# Mutating a nanobody against a bacterial N-acetyltransferase

Target, a bacterial N-acetyltransferase: MTIQQSDDGKHGTFQLFEGKVLAGEMAYTWAGDEMLIIDHTDVNEDFRGQGVGRKLLDELIAFVRERQVKVIPLCPFAKSVFDKDPSIRDVLKV

Starting nanobody, numbered sequentially rather than by an antibody scheme: EVQLVESGGGVVQPGGSLRLSCAASGSTGRLLLAAWYRQAPGKQRELVALILEDGTTDSADSVKGRFTISRVNAKDTVYLQMNSLRPEDTALYYCYMLFRRGSPADDYWGQGTLVTVSS

The two are predicted to dock like this:
Amino acid sequence: MTIQQSDDGKHGTFQLFEGKVLAGEMAYTWAGDEMLIIDHTDVNEDFRGQGVGRKLLDELIAFVRERQVKVIPLCPFAKSVFDKDPSIRDVLKV
Amino acid sequence: EVQLVESGGGVVQPGGSLRLSCAASGSTGRLLLAAWYRQAPGKQRELVALILEDGTTDSADSVKGRFTISRVNAKDTVYLQMNSLRPEDTALYYCYMLFRRGSPADDYWGQGTLVTVSS
């Protein structure tokens, strides 16, 4: 599986692929240069139970740590992971 | 098309107060987040305060205790109450709103309202 990121300076996505099949997507929106809003997460039903959402979140976390950017997880999936895992809360804005 | 209109900026003495307003017009959808940013001459734009759909707020350390962001739930209107104003609060203040109409969410910026704090 490979993750691809696209970012046009306003909106971005992380997409996880199995070959040419999209397994899932995590979308985000910039609010200024120092804050990133996780908008939604979609997981392909054929890939449920394979940790697709967590793999996407982990890639987003690596991205924001490298840039010292804070995150607001409006997406319920992302919010629930931050609620359960103290090790990633260093990137939270609120 | 959605447009944000800020108002309430002006000239005020140190220690004074101002209330900024931002109203969204057009067919907006569900407001997920609103914020105020500011930019002083020669400086980068900085986040001043934000408010989430569930009412959670946060503000910059430099304005904590002095500025309060609030929202009218029945309208797409956001306020910034600015108390105990200081000369370093002088800046162009921008409203930011994130709406859900579909995917991705749509964000909008206002044109800004000027706040000048001087004696």
């Amino acid at each position: 599986m490979t993750i691809q990121q696209s970012d046009d300076g306003k909106h971005g996505t992380f997409q996880l692929f199995e070959g040419k099949v999209l397994a899932g997507e995590m979308a985000y929106t910039w609010a200024g240069d120092e804050m990133l809003i996780i908008d939604h997460t979609d997981v392909n039903e054929d890939f449920r139970g394979q940790g697709v959402g967590r793999k996407l979140l982990d890639e987003l976390i690596a991205f924001v740590r490298e840039r010292q950017v804070k995150v607001i997880p409006l997406c319920p999936f992302a919010k629930s992971v931050f609620d359960k895992d103290p090790s990633i809360r260093d990137v939270l804005k609120v | 098309e959605v447009q944000l209109v800020e108002s309430g900026g002006g000239v005020v003495q140190p220690g004074g107060s101002l209330r900024l307003s931002c109203a969204a017009s057009g067919s907006t959808g569900r407001l997920l987040l609103a914020a105020w940013y500011r930019q002083a001459p020669g400086k980068q734009r900085e986040l001043v305060a934000l408010i989430l759909e569930d009412g959670t707020t946060d503000s910059a350390d430099s304005v904590k205790g002095r500025f309060t962001i609030s929202r009218v739930n029945a309208k797409d209107t956001v306020y910034l109450q600015m108390n105990s104003l200081r000369p370093e609060d002088t800046a162009l203040y921008y409203c930011y709103m994130l709406f859900r109409r579909g995917s991705p969410a749509d964000d909008y910026w206002g044109q800004g309202t000027l706040v000048t704090v001087s004696s």

All structures and binding effects described here were computed, and none was measured.

## 1. Aspartate 54 to serine

Mutating aspartate 54 to serine in CDR2 left predicted affinity about the same. Neither side chain made a steady contact with the target, so removing the charge probably had little to disturb. The starting design remained the parent.

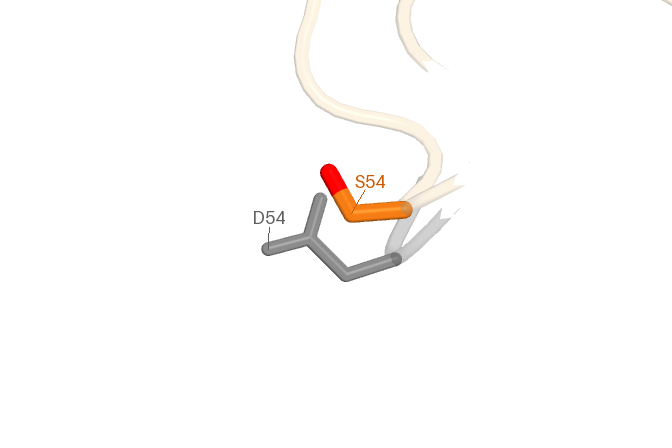
Aspartate 54 to serine, with the old side chain gray and the new one orange; target residues, blue in these close-ups, are too distant to appear here. Only one of the repeated predictions is pictured each time, with dashes for its possible hydrogen bonds; some don't hold up in repeat predictions, and the text doesn't count them.

## 2. Leucine 98 to aspartate

The CDR3 mutant leucine 98 to aspartate ranked level with the parent. Leu98 had rested against target Ile37, whereas Asp98 touched target Met35 and formed a salt bridge with target Lys93. The nanobody had adopted a different pose, so the tie did not show that a charge suited the original site. The parent was kept.

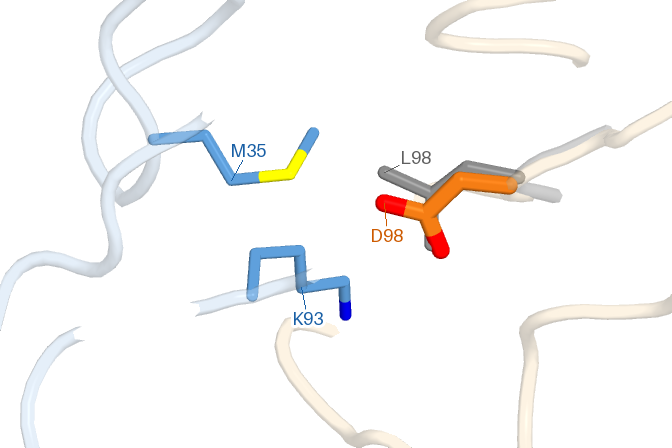
Leucine 98 to aspartate near target Met35 and Lys93, with the old binder laid onto the new pose.

## 3. Arginine 100 to asparagine

Changing arginine 100 to asparagine in CDR3 had little effect on predicted binding. Arg100 had formed a salt bridge with target Asp39 and a hydrogen bond to its backbone, while the shorter, neutral Asn100 found no steady partner. Other contacts shifted, and gains such as binder Leu33 against target Ile72 may have offset the losses. The mutation was not retained.

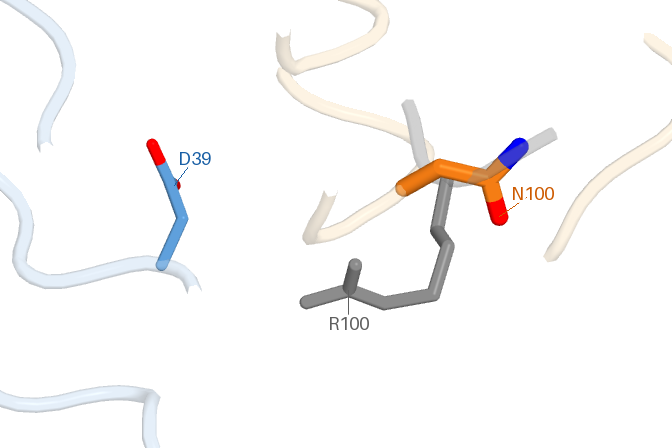
Arginine 100 to asparagine beside target Asp39.

## 4. Serine 103 to arginine

Predicted affinity increased on mutating serine 103 to arginine in CDR3. Ser103 had offered only a hydrogen bond to target His40. Arg103 kept that bond, lay against the histidine and reached target Asp42 to form a salt bridge. Its length and positive charge probably suited this acidic strand. This mutant became the parent.

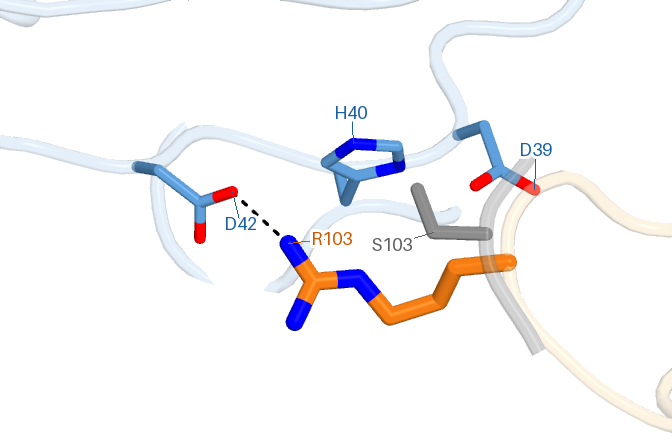
Serine 103 to arginine with target Asp39, His40 and Asp42.

## 5. Leucine 32 to glycine

With leucine 32 to glycine in CDR1, predicted affinity was essentially unchanged. Leu32 had made a hydrophobic contact with target Leu74, which glycine only grazed. The salt bridges from binder Arg100 and Arg103 also disappeared, but neighboring Leu33 gained contacts with target Ile37 and Ile72, possibly compensating. The parent kept its leucine.

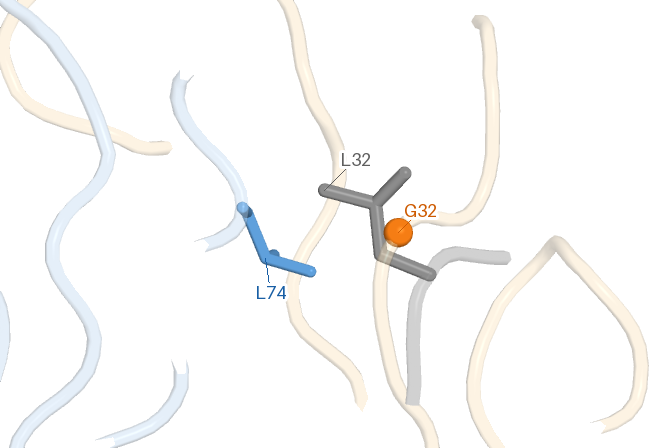
Leucine 32 to glycine next to target Leu74.

## 6. Tyrosine 96 to arginine

Mutating tyrosine 96 to arginine, at the base of CDR3, was predicted to destabilize the complex severely. The tyrosine had lain against target Ala31, whereas the arginine hydrogen-bonded to the backbone of target Trp30. Binder Trp109 also lost its contact with target Gly32, and binder Asp107 its salt bridge with target Lys10. A flexible, charged chain was probably a poor substitute for a flat ring against this loop, and the mutant was discarded.

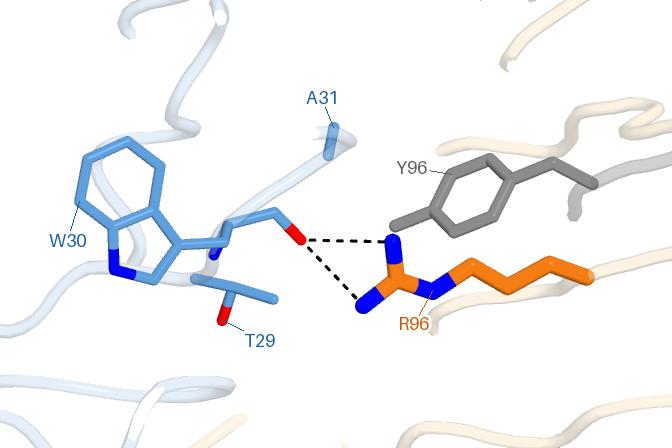
Tyrosine 96 to arginine with target Thr29, Trp30 and Ala31.

## 7. Aspartate 107 to threonine

The mutant carrying aspartate 107 to threonine in CDR3 ranked higher than the parent. Asp107 had formed a salt bridge with target Lys10, yet Thr107 merely brushed target Lys10, His11 and Thr29. Elsewhere, binder Leu47 regained a contact with target Met35. These contacts did not readily explain the gain, though stripping water from a carboxylate can cost more than a salt bridge repays. Thr107 joined Arg103 in the new parent.

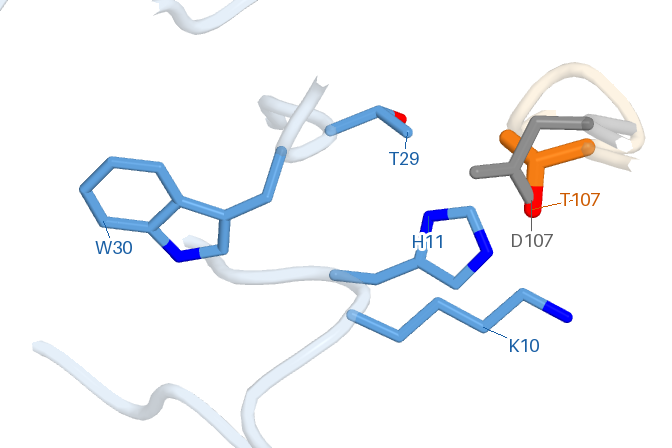
Aspartate 107 to threonine with target Lys10, His11, Thr29 and Trp30.

## 8. Leucine 98 to phenylalanine

Predicted binding held steady with leucine 98 to phenylalanine. Where leucine had contacted target Ile37, the larger ring also reached target Thr29, Asp39 and Leu74. Broader coverage was apparently not enough, perhaps because the ring offered no polar partner to the aspartate. The parent stayed as it was.

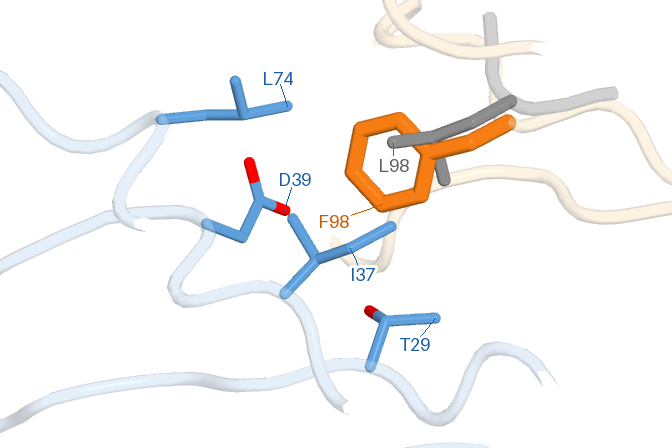
Phenylalanine replacing leucine 98 among target Thr29, Ile37, Asp39 and Leu74.

## 9. Leucine 98 to tyrosine

Mutating leucine 98 to tyrosine made predicted binding stronger. Tyr98 covered the same target residues as phenylalanine had and added a hydrogen bond to target Asp39. That aspartate lost its salt bridge with binder Arg100 and its hydrogen bond to the backbone of binder Ala105. Since the two aromatic mutants differed only by a hydroxyl, that group was the likely source of the gain. Tyr98 was carried forward with Arg103 and Thr107.

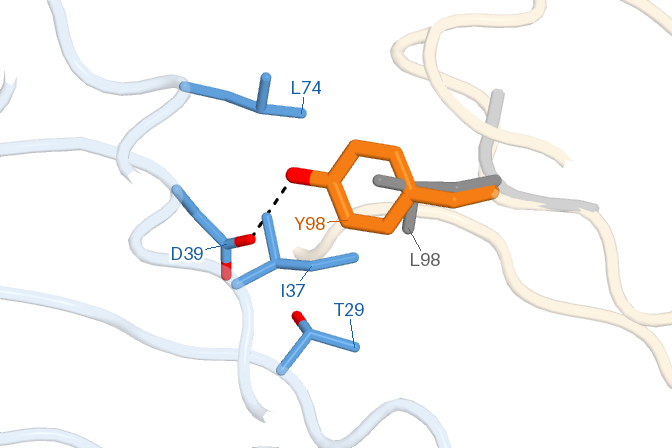
Tyrosine replacing leucine 98 among target Thr29, Ile37, Asp39 and Leu74.

## 10. Leucine 50 to lysine

Predicted affinity decreased sharply with leucine 50 to lysine in CDR2. Leu50 had nestled against target Met35, Lys93 and Val94, while Lys50 touched target Ile72 and Lys93. Binder Leu52 and Thr56 lost their hydrophobic contacts as well. Placing a positive charge in a largely nonpolar patch, beside another lysine, probably unsettled this part of CDR2. The mutation was dropped.

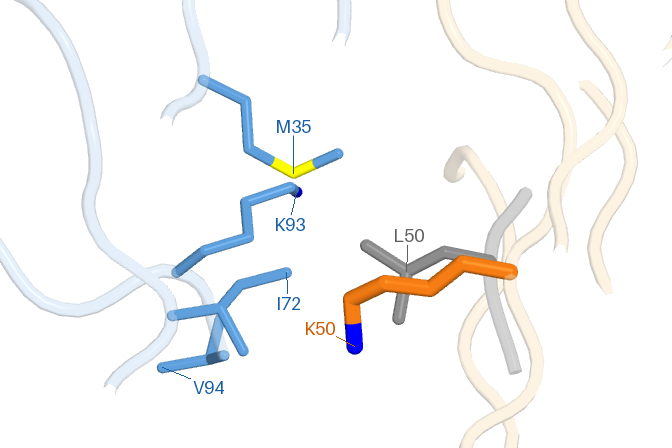
Leucine 50 to lysine with target Met35, Ile72, Lys93 and Val94.

## 11. Leucine 52 to phenylalanine

The CDR2 mutant leucine 52 to phenylalanine ranked lower than the parent. Leu52 had touched both target Ile72 and Val94, but Phe52 retained only Ile72, and binder Thr56 also came away from Val94. Both side chains are hydrophobic, which suggested that the rigid ring was a poorer fit in size or shape. Leucine stayed.

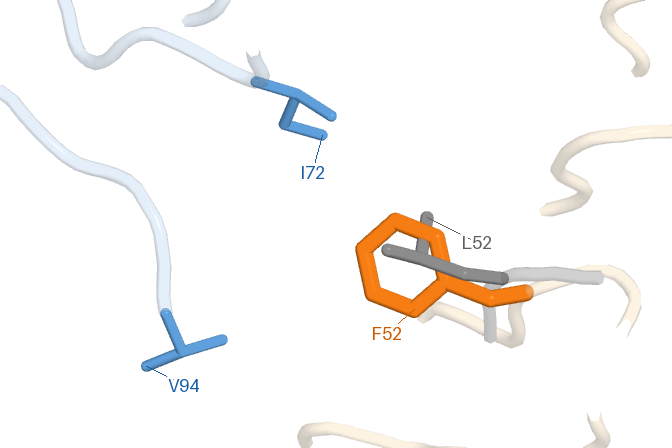
Leucine 52 to phenylalanine near target Ile72 and Val94.

## 12. Aspartate 58 to proline

Changing aspartate 58 to proline in CDR2 was predicted to destabilize the complex. Asp58 had formed a salt bridge with target Lys93 and leaned against target Val94, whereas Pro58 made no lasting contact. Proline also constrains the backbone, so the cost could not be assigned to the lost charge alone. The parent was retained.

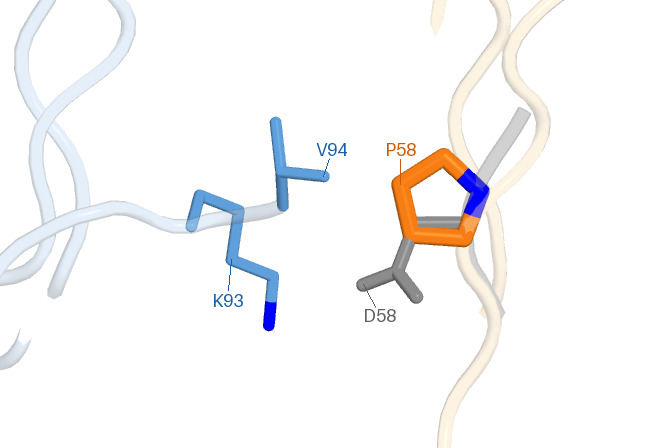
Aspartate 58 to proline near target Lys93 and Val94.

## 13. Threonine 107 to isoleucine

Threonine 107 to isoleucine made no clear difference to predicted affinity. Isoleucine turned the threonine's glancing contacts with target Lys10 and Thr29 into closer packing, while binder Leu52 lost touch with target Ile72. The position appeared to accept either neutral, branched side chain, and Thr107 remained.

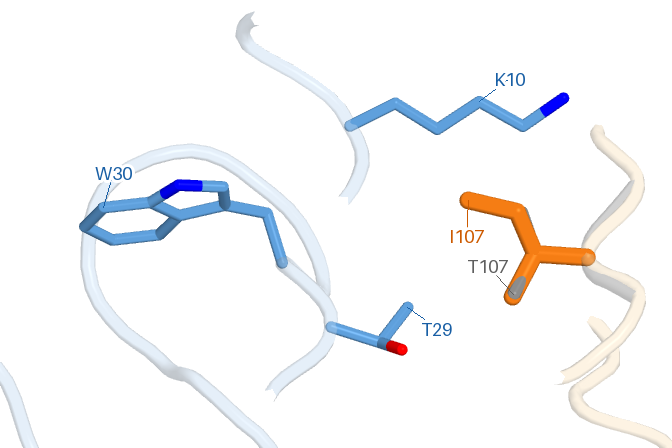
Threonine 107 to isoleucine with target Lys10, Thr29 and Trp30.

## 14. Tyrosine 98 to aspartate

The mutant with tyrosine 98 to aspartate ranked far lower and was rejected. It could not be placed reliably on the target, so its contacts were unknown. In the parent's pose, it would have removed the ring covering target Thr29, Ile37 and Leu74 and put a negative charge near target Asp39. Aspartate had tied in mutant 2, but there it was compared with a lower-ranked parent and had adopted another pose.

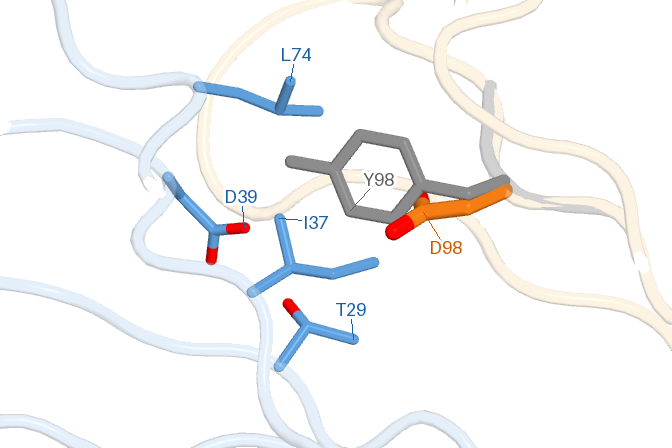
Tyrosine 98 to aspartate, laid onto the parent's pose, with target Thr29, Ile37, Asp39 and Leu74.

## 15. Alanine 105 to valine

Mutating alanine 105 to valine in CDR3 left the ranking about even. The backbone of Ala105 had hydrogen-bonded to target His11, whereas Val105 sat against target Asp39. Neighboring Pro104 also lost its contact with His11. The new packing may have balanced these losses, and the parent was unchanged.

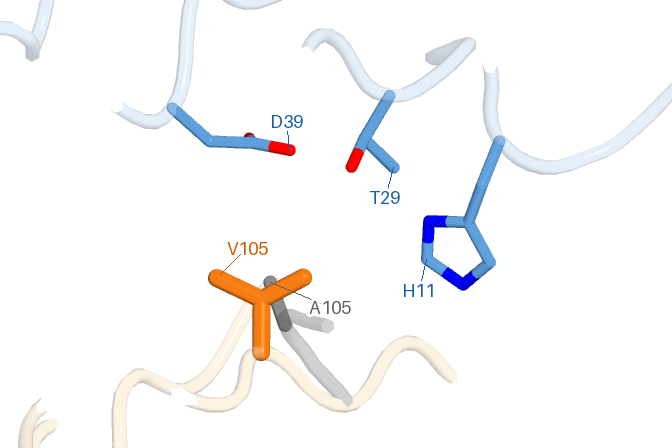
Alanine 105 to valine with target His11, Thr29 and Asp39.

## 16. Threonine 107 to aspartate

Predicted binding was weaker with the reversion of threonine 107 to aspartate. In place of threonine's light contacts, Asp107 hydrogen-bonded to target His11, without recovering its salt bridge to target Lys10. Binder Arg101 gained contacts, but the hydrogen bonds from binder Tyr96 to target Trp30 and from binder Ala105 to target His11 were lost. Together with mutants 7 and 13, this suggested that a neutral residue suited the position better than an acid. Threonine was kept.

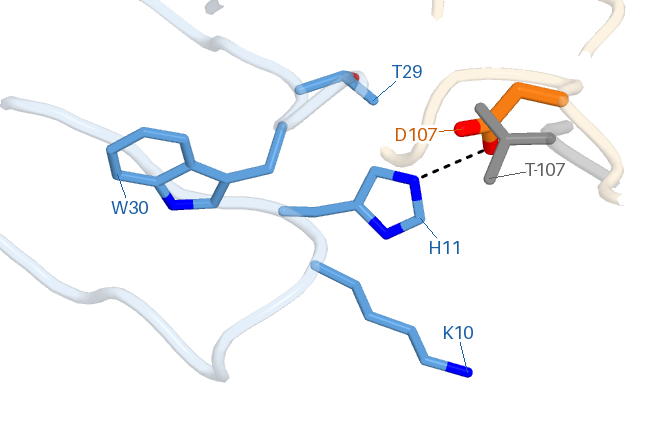
Threonine 107 to aspartate with target Lys10, His11, Thr29 and Trp30.

## 17. Alanine 105 to aspartate

With alanine 105 to aspartate, predicted affinity decreased. The backbone hydrogen bond to target His11 survived, but the new carboxylate lay close to target Asp39, and binder Leu52 and Thr56 lost contact with target Val94. Because the similarly sized valine had been tolerated, charge repulsion was a likelier cause than bulk. The mutation was not carried forward.

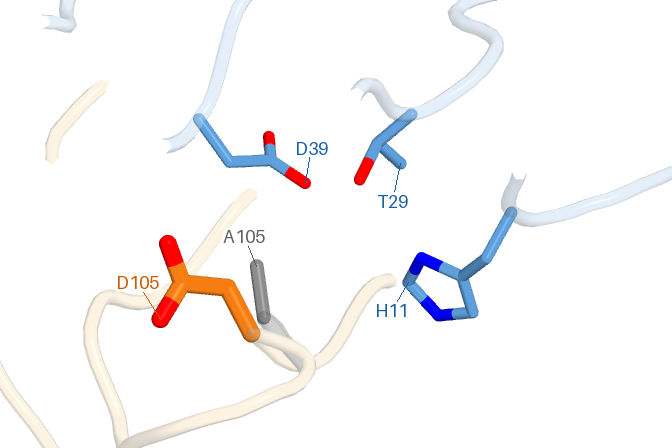
Alanine 105 to aspartate with target His11, Thr29 and Asp39.

## What the predictions favor for this target

The best design was mutant 9, which combined serine 103 to arginine, aspartate 107 to threonine and leucine 98 to tyrosine. It ranked far higher than the starting nanobody, and its interface was predicted with confidence.

Its sequence: EVQLVESGGGVVQPGGSLRLSCAASGSTGRLLLAAWYRQAPGKQRELVALILEDGTTDSADSVKGRFTISRVNAKDTVYLQMNSLRPEDTALYYCYMYFRRGRPADTYWGQGTLVTVSS

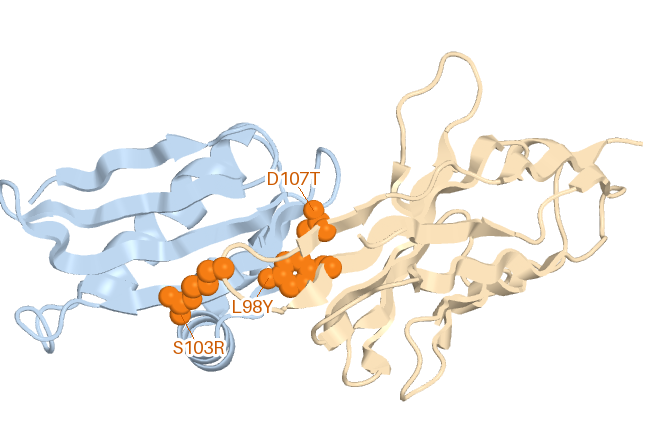
The final complex, with the target pale blue, the binder pale orange and the side chains that differ from the start as orange spheres.

Along the target's strands, the predictions favored CDR3 side chains that combined packing with a matched polar group. Tyrosine at binder position 98 covered target Thr29, Ile37 and Leu74 while hydrogen-bonding to Asp39, and arginine at 103 lay against target His40 and paired with Asp42. Neutral residues were preferred nearby: alanine or valine at 105, and threonine or isoleucine at 107.

Around target Met35, Ile72, Lys93 and Val94, the predictions favored leucines at binder positions 50 and 52, with aspartate at 58 to meet the lysine. By target Trp30 and Ala31, they favored keeping binder Tyr96. Binder positions 32, 54 and 100 tolerated the smaller residues tried there.

The choices to avoid, on these predictions, were lysine at 50, arginine at 96 and aspartate in place of Tyr98. Phenylalanine at 52, proline at 58 and aspartate at 105 or 107 carried smaller but clear costs.